How could a small protein get a grip on a surface that was part oily and part charged? That was the problem posed by this site on a restriction endonuclease from Halobacillus trueperi. Its helices and strands set leucines, a methionine and a tryptophan among acidic and basic side chains, so a partner had to cover nonpolar groups without stranding charges away from water.

The target sequence was: MEEIDSMSGIQFETVLSHLLRSEGYDVKRTPKSGDYGADLVLRKGSDVIVVQAKRSSNNIGISAVNEIVGASGYYKANKRWVITNQFYTNAAIVQAHKNKVKLLDRDDLILMLRHYNKNSIKRKPILKDISKEKTNLWR

The starting binder was this nanobody: QVQLVESGGGLVQPGGRLRLSCAASGFTFSNFSMQWYRQSPGTERELVAAISSSGARKDYGDSVKGRFTISRDNAKTTVYLEMNSLKPEDTATYYCSAGGGLKEYWGRGTQVTVSS

Co-folded model of the target and the binder:
Amino acid sequence: MEEIDSMSGIQFETVLSHLLRSEGYDVKRTPKSGDYGADLVLRKGSDVIVVQAKRSSNNIGISAVNEIVGASGYYKANKRWVITNQFYTNAAIVQAHKNKVKLLDRDDLILMLRHYNKNSIKRKPILKDISKEKTNLWR
Amino acid sequence: QVQLVESGGGLVQPGGRLRLSCAASGFTFSNFSMQWYRQSPGTERELVAAISSSGARKDYGDSVKGRFTISRDNAKTTVYLEMNSLKPEDTATYYCSAGGGLKEYWGRGTQVTVSS
């Protein structure tokens, strides 16, 4: 995780794109123009998922949740996710539950990285990290 | 095959108590957070309680704080919900859920009915 913590936001989106594609999602990165509120759009089966990617030094607040709620209307997405290398404030968790936003925190990201590295189909390991604990409790 | 199997539901008087269990198999239980949800007919599913993979963090919905306690036994791959001071409003189907990374698993539910 230390490598992710030192990344730019653009590098973080690239890592997330690789992780999500390895899970079978079609991943499109959004243009940075306008106020649409999503960094990635995922497609798999009938699911269209808007994602806000937050590489941060601090816990993620309510604004990321509000942004992805708005983005789901624009992109006609049926699912809304926020993904971070950190954790969420209580306000963000409450808002996400009310608006059916999936929050993926640092511990979720660690498990995704482990799964990616375990799948040995000639992939370069993205990161070497074995951290545990502090999972986002709300789903 | 992943399984989450809830048990311990039933009919109970107001003010009574129940203990729900959720037996888990088919995944590395100690890597997953666990949750209890409930749903009454005609309503949306409501988050009741959650517990981190280690058991160190626990959170509760406002309507059950002080009355319900979530716990887990990683050696038995089981999560529990102790329900005290039960009210008619607690009548619902209770679902066990597991989350870790992108993985999310659900049980089939167990009925809890609080009535005279």

I have numbered each chain sequentially, without a special antibody scheme. The structures and binding effects all came from model predictions, and experiments might tell a different story.

At the outset, the binder's CDR3 loop laid L102 against target L20, E23, W81 and M112. Binder G101 made a backbone hydrogen bond to target D108, and binder E104 a salt bridge to target K102. In CDR1, N31 rested on target L111. From the framework, L47 met target H97 and E44 paired with target K100. Each step edited the best design so far, which I will call the reference, and was judged against it. Edit positions always refer to the binder.

The first step changed I to L at position 51, a CDR2 residue with no lasting contact with the target. The modelled interface improved greatly, and this became the reference. The leucine made no lasting contact either, so the contacts did not explain the gain. Perhaps moving the side chain's branch point helped CDR2 settle against the nanobody's own core.

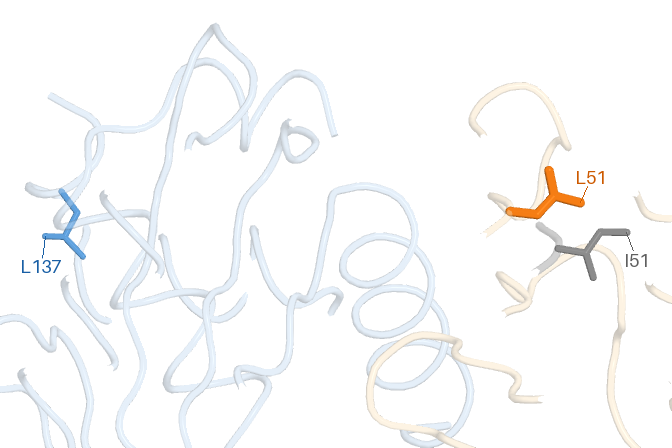
The edit I to L at position 51 with target L137, showing the old side chain in gray, the new one in orange and the target in blue. Only one of the repeated predictions is pictured each time, with dashes for its possible hydrogen bonds; the text goes by what most predictions agree on, which may be fewer bonds.

Next came G to Y at position 101, the CDR3 glycine whose backbone bonded to target D108. Computed binding went down sharply, and the edit was dropped. The model could no longer place the binder with confidence. Glycine allows a close approach and unusual backbone angles, and a tyrosine may have prevented either.

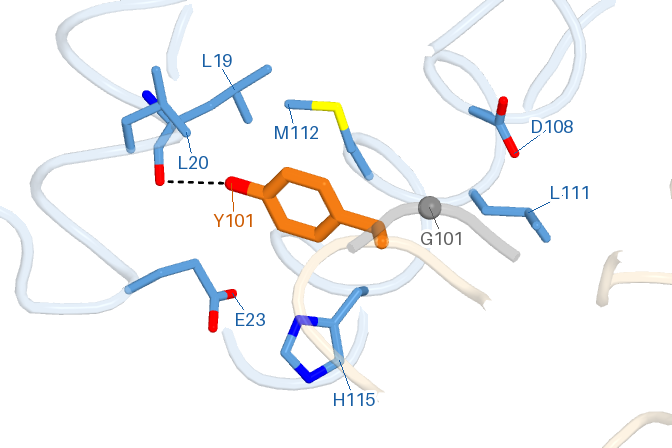
G to Y at position 101, with target residues including D108, L111, M112 and H115.

In CDR2, S to G at position 53 removed a side chain that just grazed target D107. Predicted affinity decreased steeply, so the serine stayed. The glycine had no persistent contact with the target. That seemed a large price for so light a touch, and I would suspect that the loop had also become too flexible.

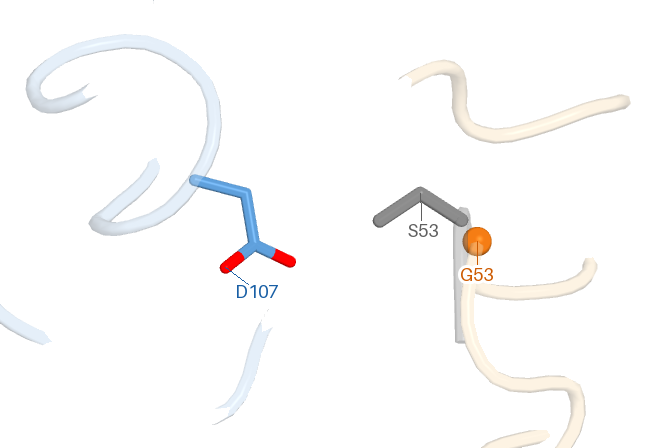
S to G at position 53, with target D107.

The following step combined N to G at position 31 with L to T at position 102. The asparagine had rested on target L111, and the leucine on target L20, E23, W81 and M112. Predicted binding was reduced, and neither edit was kept. Binder G31 only brushed L111. Binder T102 retained W81 and M112, hydrogen-bonded to E23 and, through its backbone, to target K102, but lost L20. Elsewhere, binder F32 met L111 and binder S53 hydrogen-bonded to D107. The new polar bonds apparently did not repay the lost packing, although the two edits could not be separated.

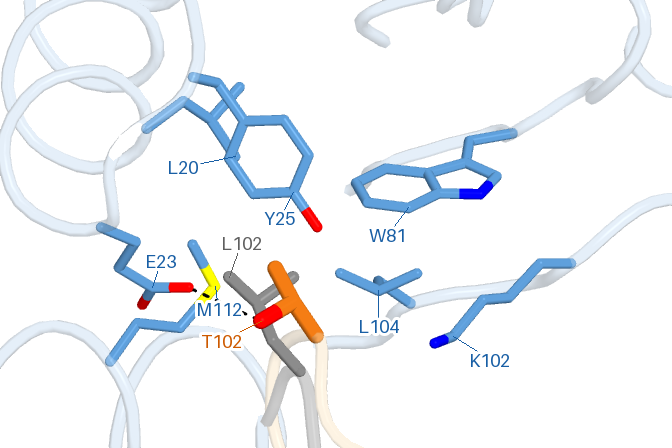
L to T at position 102, with target residues including L20, E23, W81, K102 and M112.

Then S to P at position 53 replaced the serine that skimmed target D107. Computed binding went up, and the proline joined the reference. Its ring sat against D107, making a fuller contact. Proline also restricts the backbone, so either better packing or a steadier loop could have accounted for the gain.

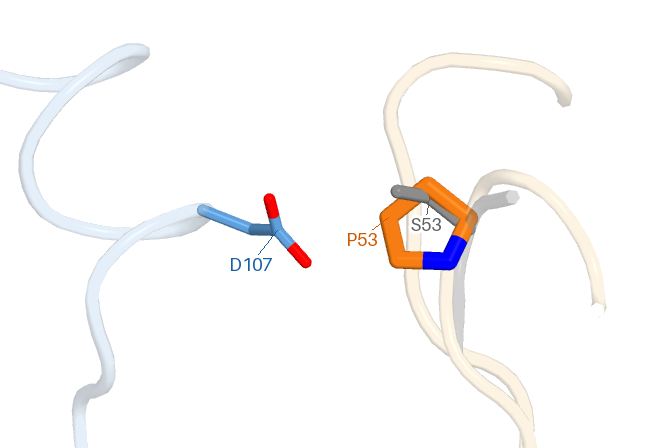
S to P at position 53, beside target D107.

Another step paired N to D at position 31 with D to H at position 59. Binder N31 had lain on target L111, and binder D59, in CDR2, on target I93. Predicted affinity increased, and both edits were carried forward. D31 kept L111 and added a salt bridge to target R114. H59 kept I93 while also touching and hydrogen-bonding to target N90. Binder R57, meanwhile, lost its hydrogen bond to the backbone of target Y88. One acid had arrived beside an arginine and another had left a nonpolar neighbour. Both moves made chemical sense, but neither could claim the credit alone.

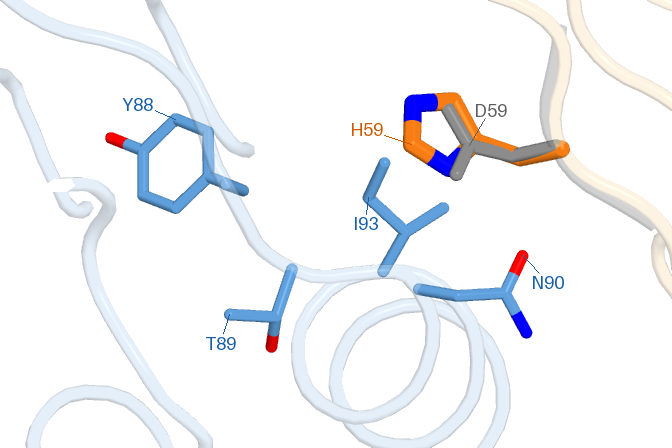
D to H at position 59, with target Y88, T89, N90 and I93.

Back in CDR3, G to E at position 99 came with G to R at position 100. Both glycines had lightly touched target D108, and the second also L111. The modelled interface deteriorated badly, and the reference stood. No reliable binding arrangement emerged. An acid near D108 might have been repelled, or the added bulk might have crowded the loop.

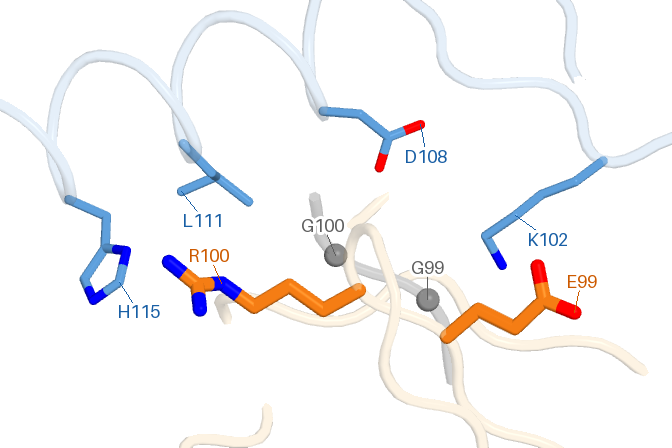
G to E at position 99 and G to R at position 100, with target K102, D108, L111 and H115.

What about H to N at position 59, where the histidine touched target N90 and I93 and hydrogen-bonded to N90? Predicted binding was essentially unchanged, and the histidine was retained. The asparagine preserved the hydrogen bond and the I93 contact, though it no longer lay as snugly against N90. This suggested that a neutral hydrogen-bonding group was enough, with or without a ring.

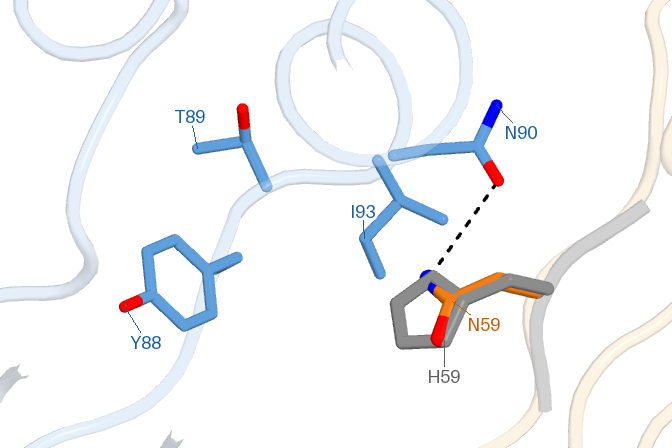
H to N at position 59, with target Y88, T89, N90 and I93.

The next step made G to R at position 101 and L to Y at position 102. The glycine had supplied the backbone bond to target D108, and the leucine had covered the patch around target W81. Predicted affinity decreased dramatically, and both edits were discarded. The binder's placement became too uncertain to read contacts from. Given the earlier tyrosine at 101, losing that glycine might have been enough, but the larger residue at 102 could also have contributed.

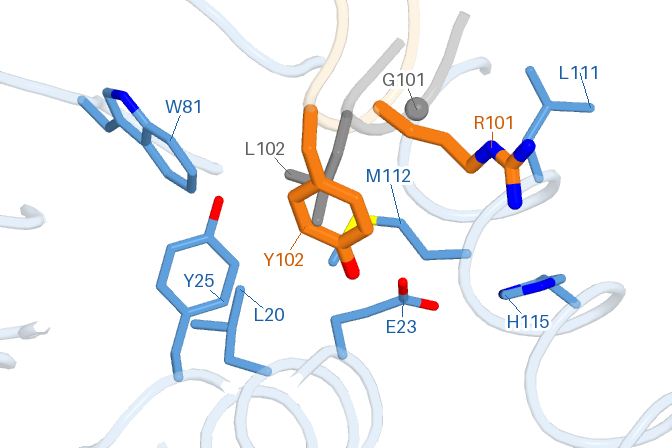
G to R at position 101 and L to Y at position 102, with target residues including L20, E23, W81, L111 and M112.

Then came P to R at position 53 together with L to F at position 102. The proline had sat against target D107, and the leucine against target L20, E23, W81 and M112. Computed binding went down, leaving the reference as it was. Both replacements touched the same partners as before, and the arginine formed no salt bridge with D107. The contacts therefore offered no explanation. A flat ring may have fitted less well than leucine, or the loop may have missed its proline.

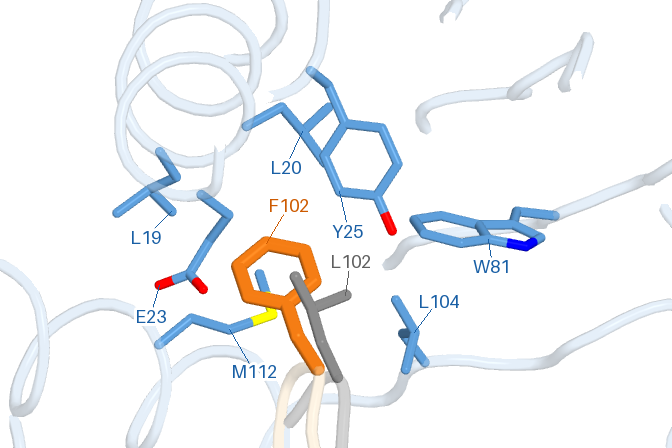
L to F at position 102, with target residues including L20, E23, W81 and M112.

G to H at position 101 again replaced the glycine bonded to target D108. The modelled interface deteriorated, and the glycine stayed. The histidine leaned on target L111, but the backbone bond was gone, as was the salt bridge from binder E104 to target K102. Binder R57 gained a salt bridge to target D107, and binder L102 reached target L104. Making room for a side chain seemed to have shifted the binder at a net cost, consistent with the other edits at 101.

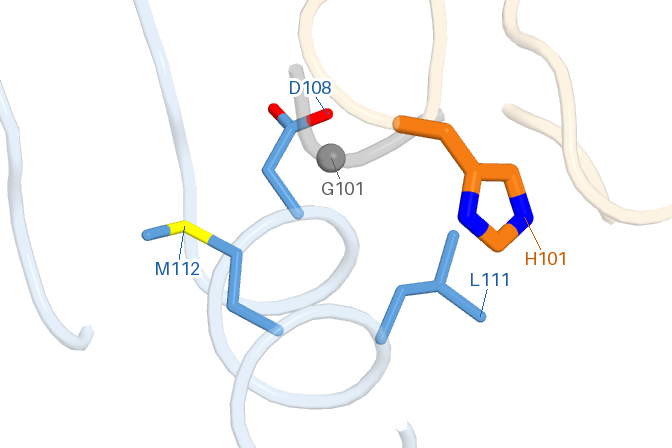
G to H at position 101, with target D108, L111 and M112.

In CDR2, R to V at position 57 replaced an arginine that lay against target F87. Predicted binding was reduced, so the edit was set aside. The valine held no regular contact with the target. Arginine's long chain and flat tip can both lie along an aromatic ring, and valine, although nonpolar, was probably too short to reach.

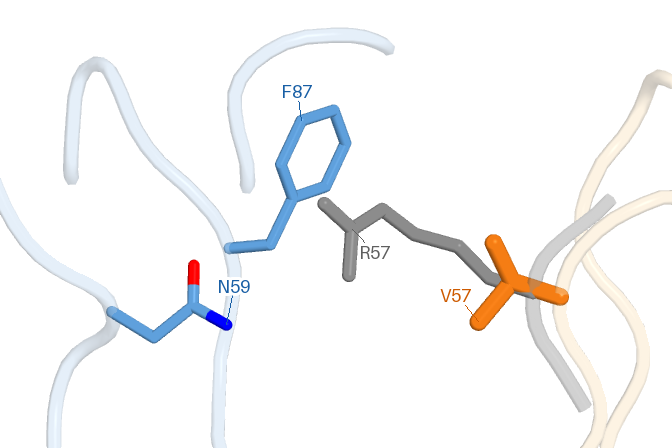
R to V at position 57, with target N59 and F87.

D to E at position 31 lengthened the acid that touched target L111 and paired with target R114. Predicted affinity held about level, and the aspartate remained. The glutamate made the same contacts, salt bridge included. Presumably the flexible arginine could meet a carboxylate at either length.

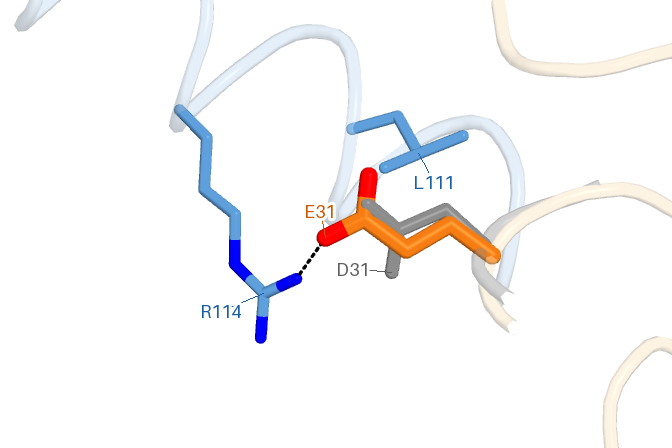
D to E at position 31, with target L111 and R114.

Next was G to K at position 99, the glycine in faint contact with target D108. Computed binding scarcely moved, and the edit was not adopted. The lysine hydrogen-bonded to the backbone of target L103. So this position could hold a long side chain, though the new bond perhaps only offset the cost of immobilizing it.

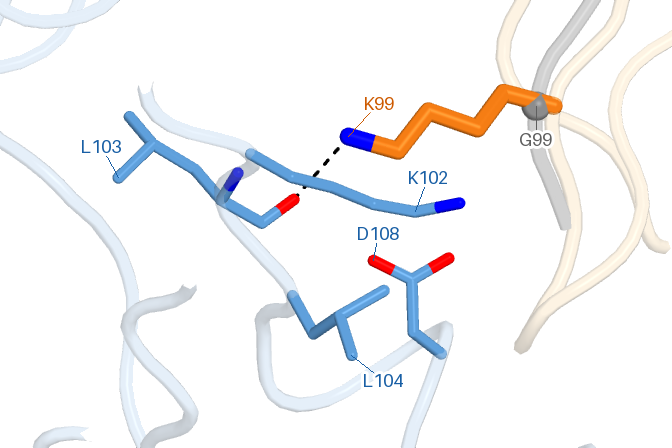
G to K at position 99, with target K102, L103, L104 and D108.

A further step joined D to Y at position 31 with L to M at position 102. The aspartate had engaged target L111 and R114, and the leucine the patch around target W81. Predicted affinity decreased, and the reference kept both original residues. The tyrosine still touched L111 but could not make the salt bridge. The methionine retained all the leucine's partners and added target Y25. The lost charge pair was the more visible suspect, although the methionine's effect was not isolated.

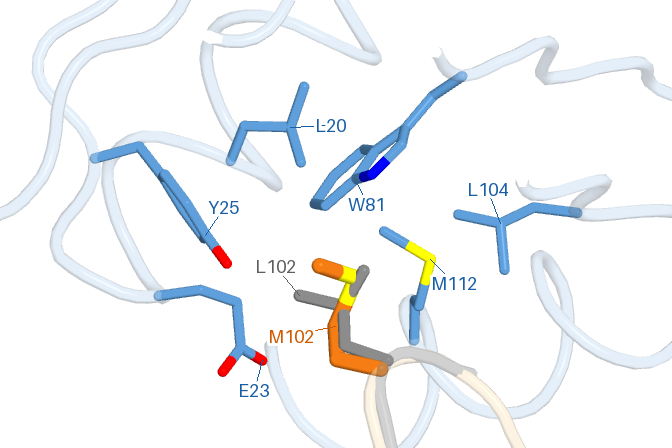
L to M at position 102, with target residues including L20, E23, Y25, W81 and M112.

S to P at position 52 was then combined with G to H at position 100. The serine, in CDR2, had grazed target D107, and the glycine target D108 and L111. Computed binding went down a long way, and neither edit survived. The model found no dependable fit for the binder. Consecutive prolines might have strained CDR2, or the histidine might have crowded CDR3.

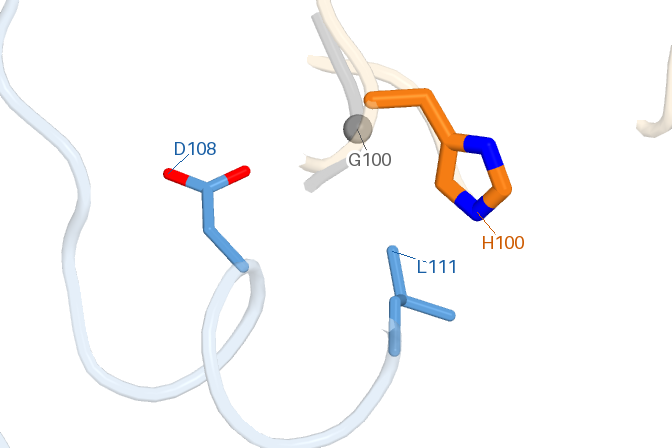
G to H at position 100, with target D108 and L111.

P to K at position 53 replaced the ring resting on target D107. Predicted binding was much the same, and the proline stayed. The lysine lay against D107 without forming a salt bridge. Elsewhere, binder E44 regained its starting salt bridge with target K100. Since a flexible residue matched proline, contact with D107 may have mattered more here than rigidity, and positive charge offered no evident advantage.

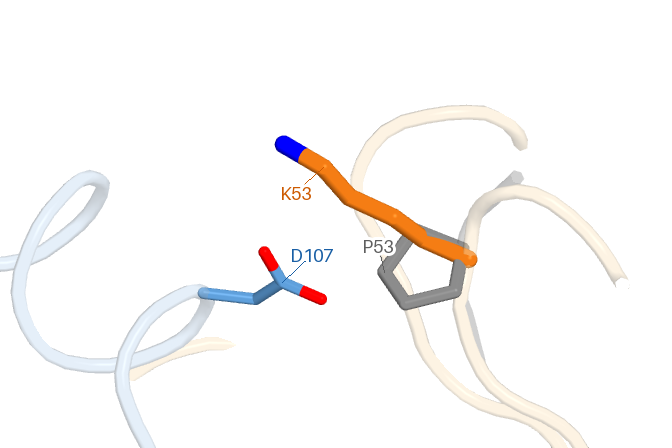
P to K at position 53, with target D107.

G to H at position 100 was also made alone, replacing the glycine that brushed target D108 and L111. The modelled interface deteriorated severely, and the edit was rejected. The histidine did contact L111, but the loop probably needed glycine's small size or backbone freedom more. This edit could thus have explained the earlier loss without the proline at 52, and the result fitted the loss seen when arginine occupied 100.

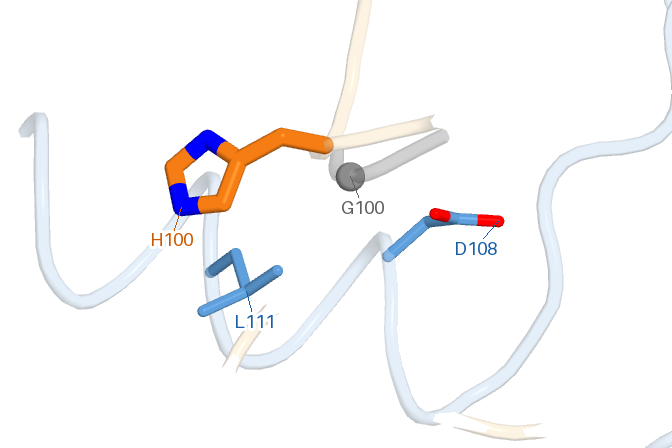
G to H at position 100 as a single edit, with target D108 and L111.

The best design overall therefore carried N to D at position 31, I to L at position 51, S to P at position 53 and D to H at position 59. Its predicted binding was greatly improved over the start, and its interface was modelled with confidence.

Its sequence was: QVQLVESGGGLVQPGGRLRLSCAASGFTFSDFSMQWYRQSPGTERELVAALSPSGARKHYGDSVKGRFTISRDNAKTTVYLEMNSLKPEDTATYYCSAGGGLKEYWGRGTQVTVSS

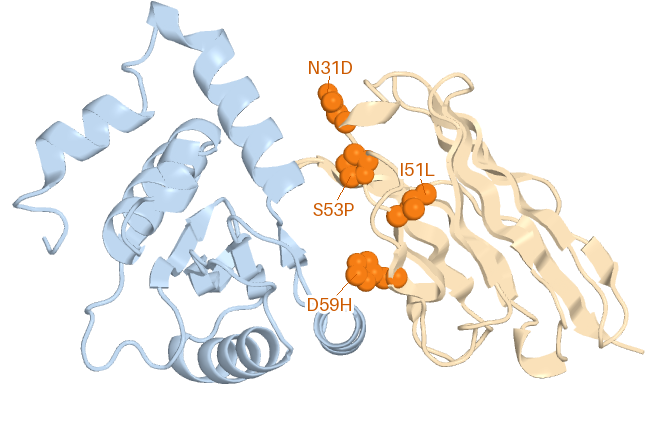
The whole final complex, with the target in pale blue, the binder in pale orange and the side chains that differ from the start as orange spheres.

So what did this target want from a binder? In CDR3, the predictions favored glycines at 100 and 101, close against target D108, with the backbone of 101 bonded to it. Next came leucine at 102, on target L20, E23, W81 and M112, although its alternatives were only tried alongside other edits. Binder E104 paired with target K102, while framework Y37 and L47 met target H97 and the backbone of Y60 bonded to target N90; these positions were never varied.

In CDR1 and CDR2, the predictions favored an acid of either length at 31 for target R114, and histidine or asparagine at 59 for target N90 and I93. They favored proline or lysine at 53 against target D107, the reach of arginine at 57 for target F87, and leucine at 51 despite its lack of direct contact. The things to avoid, by these predictions, were glycine at 53, a short side chain at 57 and, above all, bulk at 100 or 101.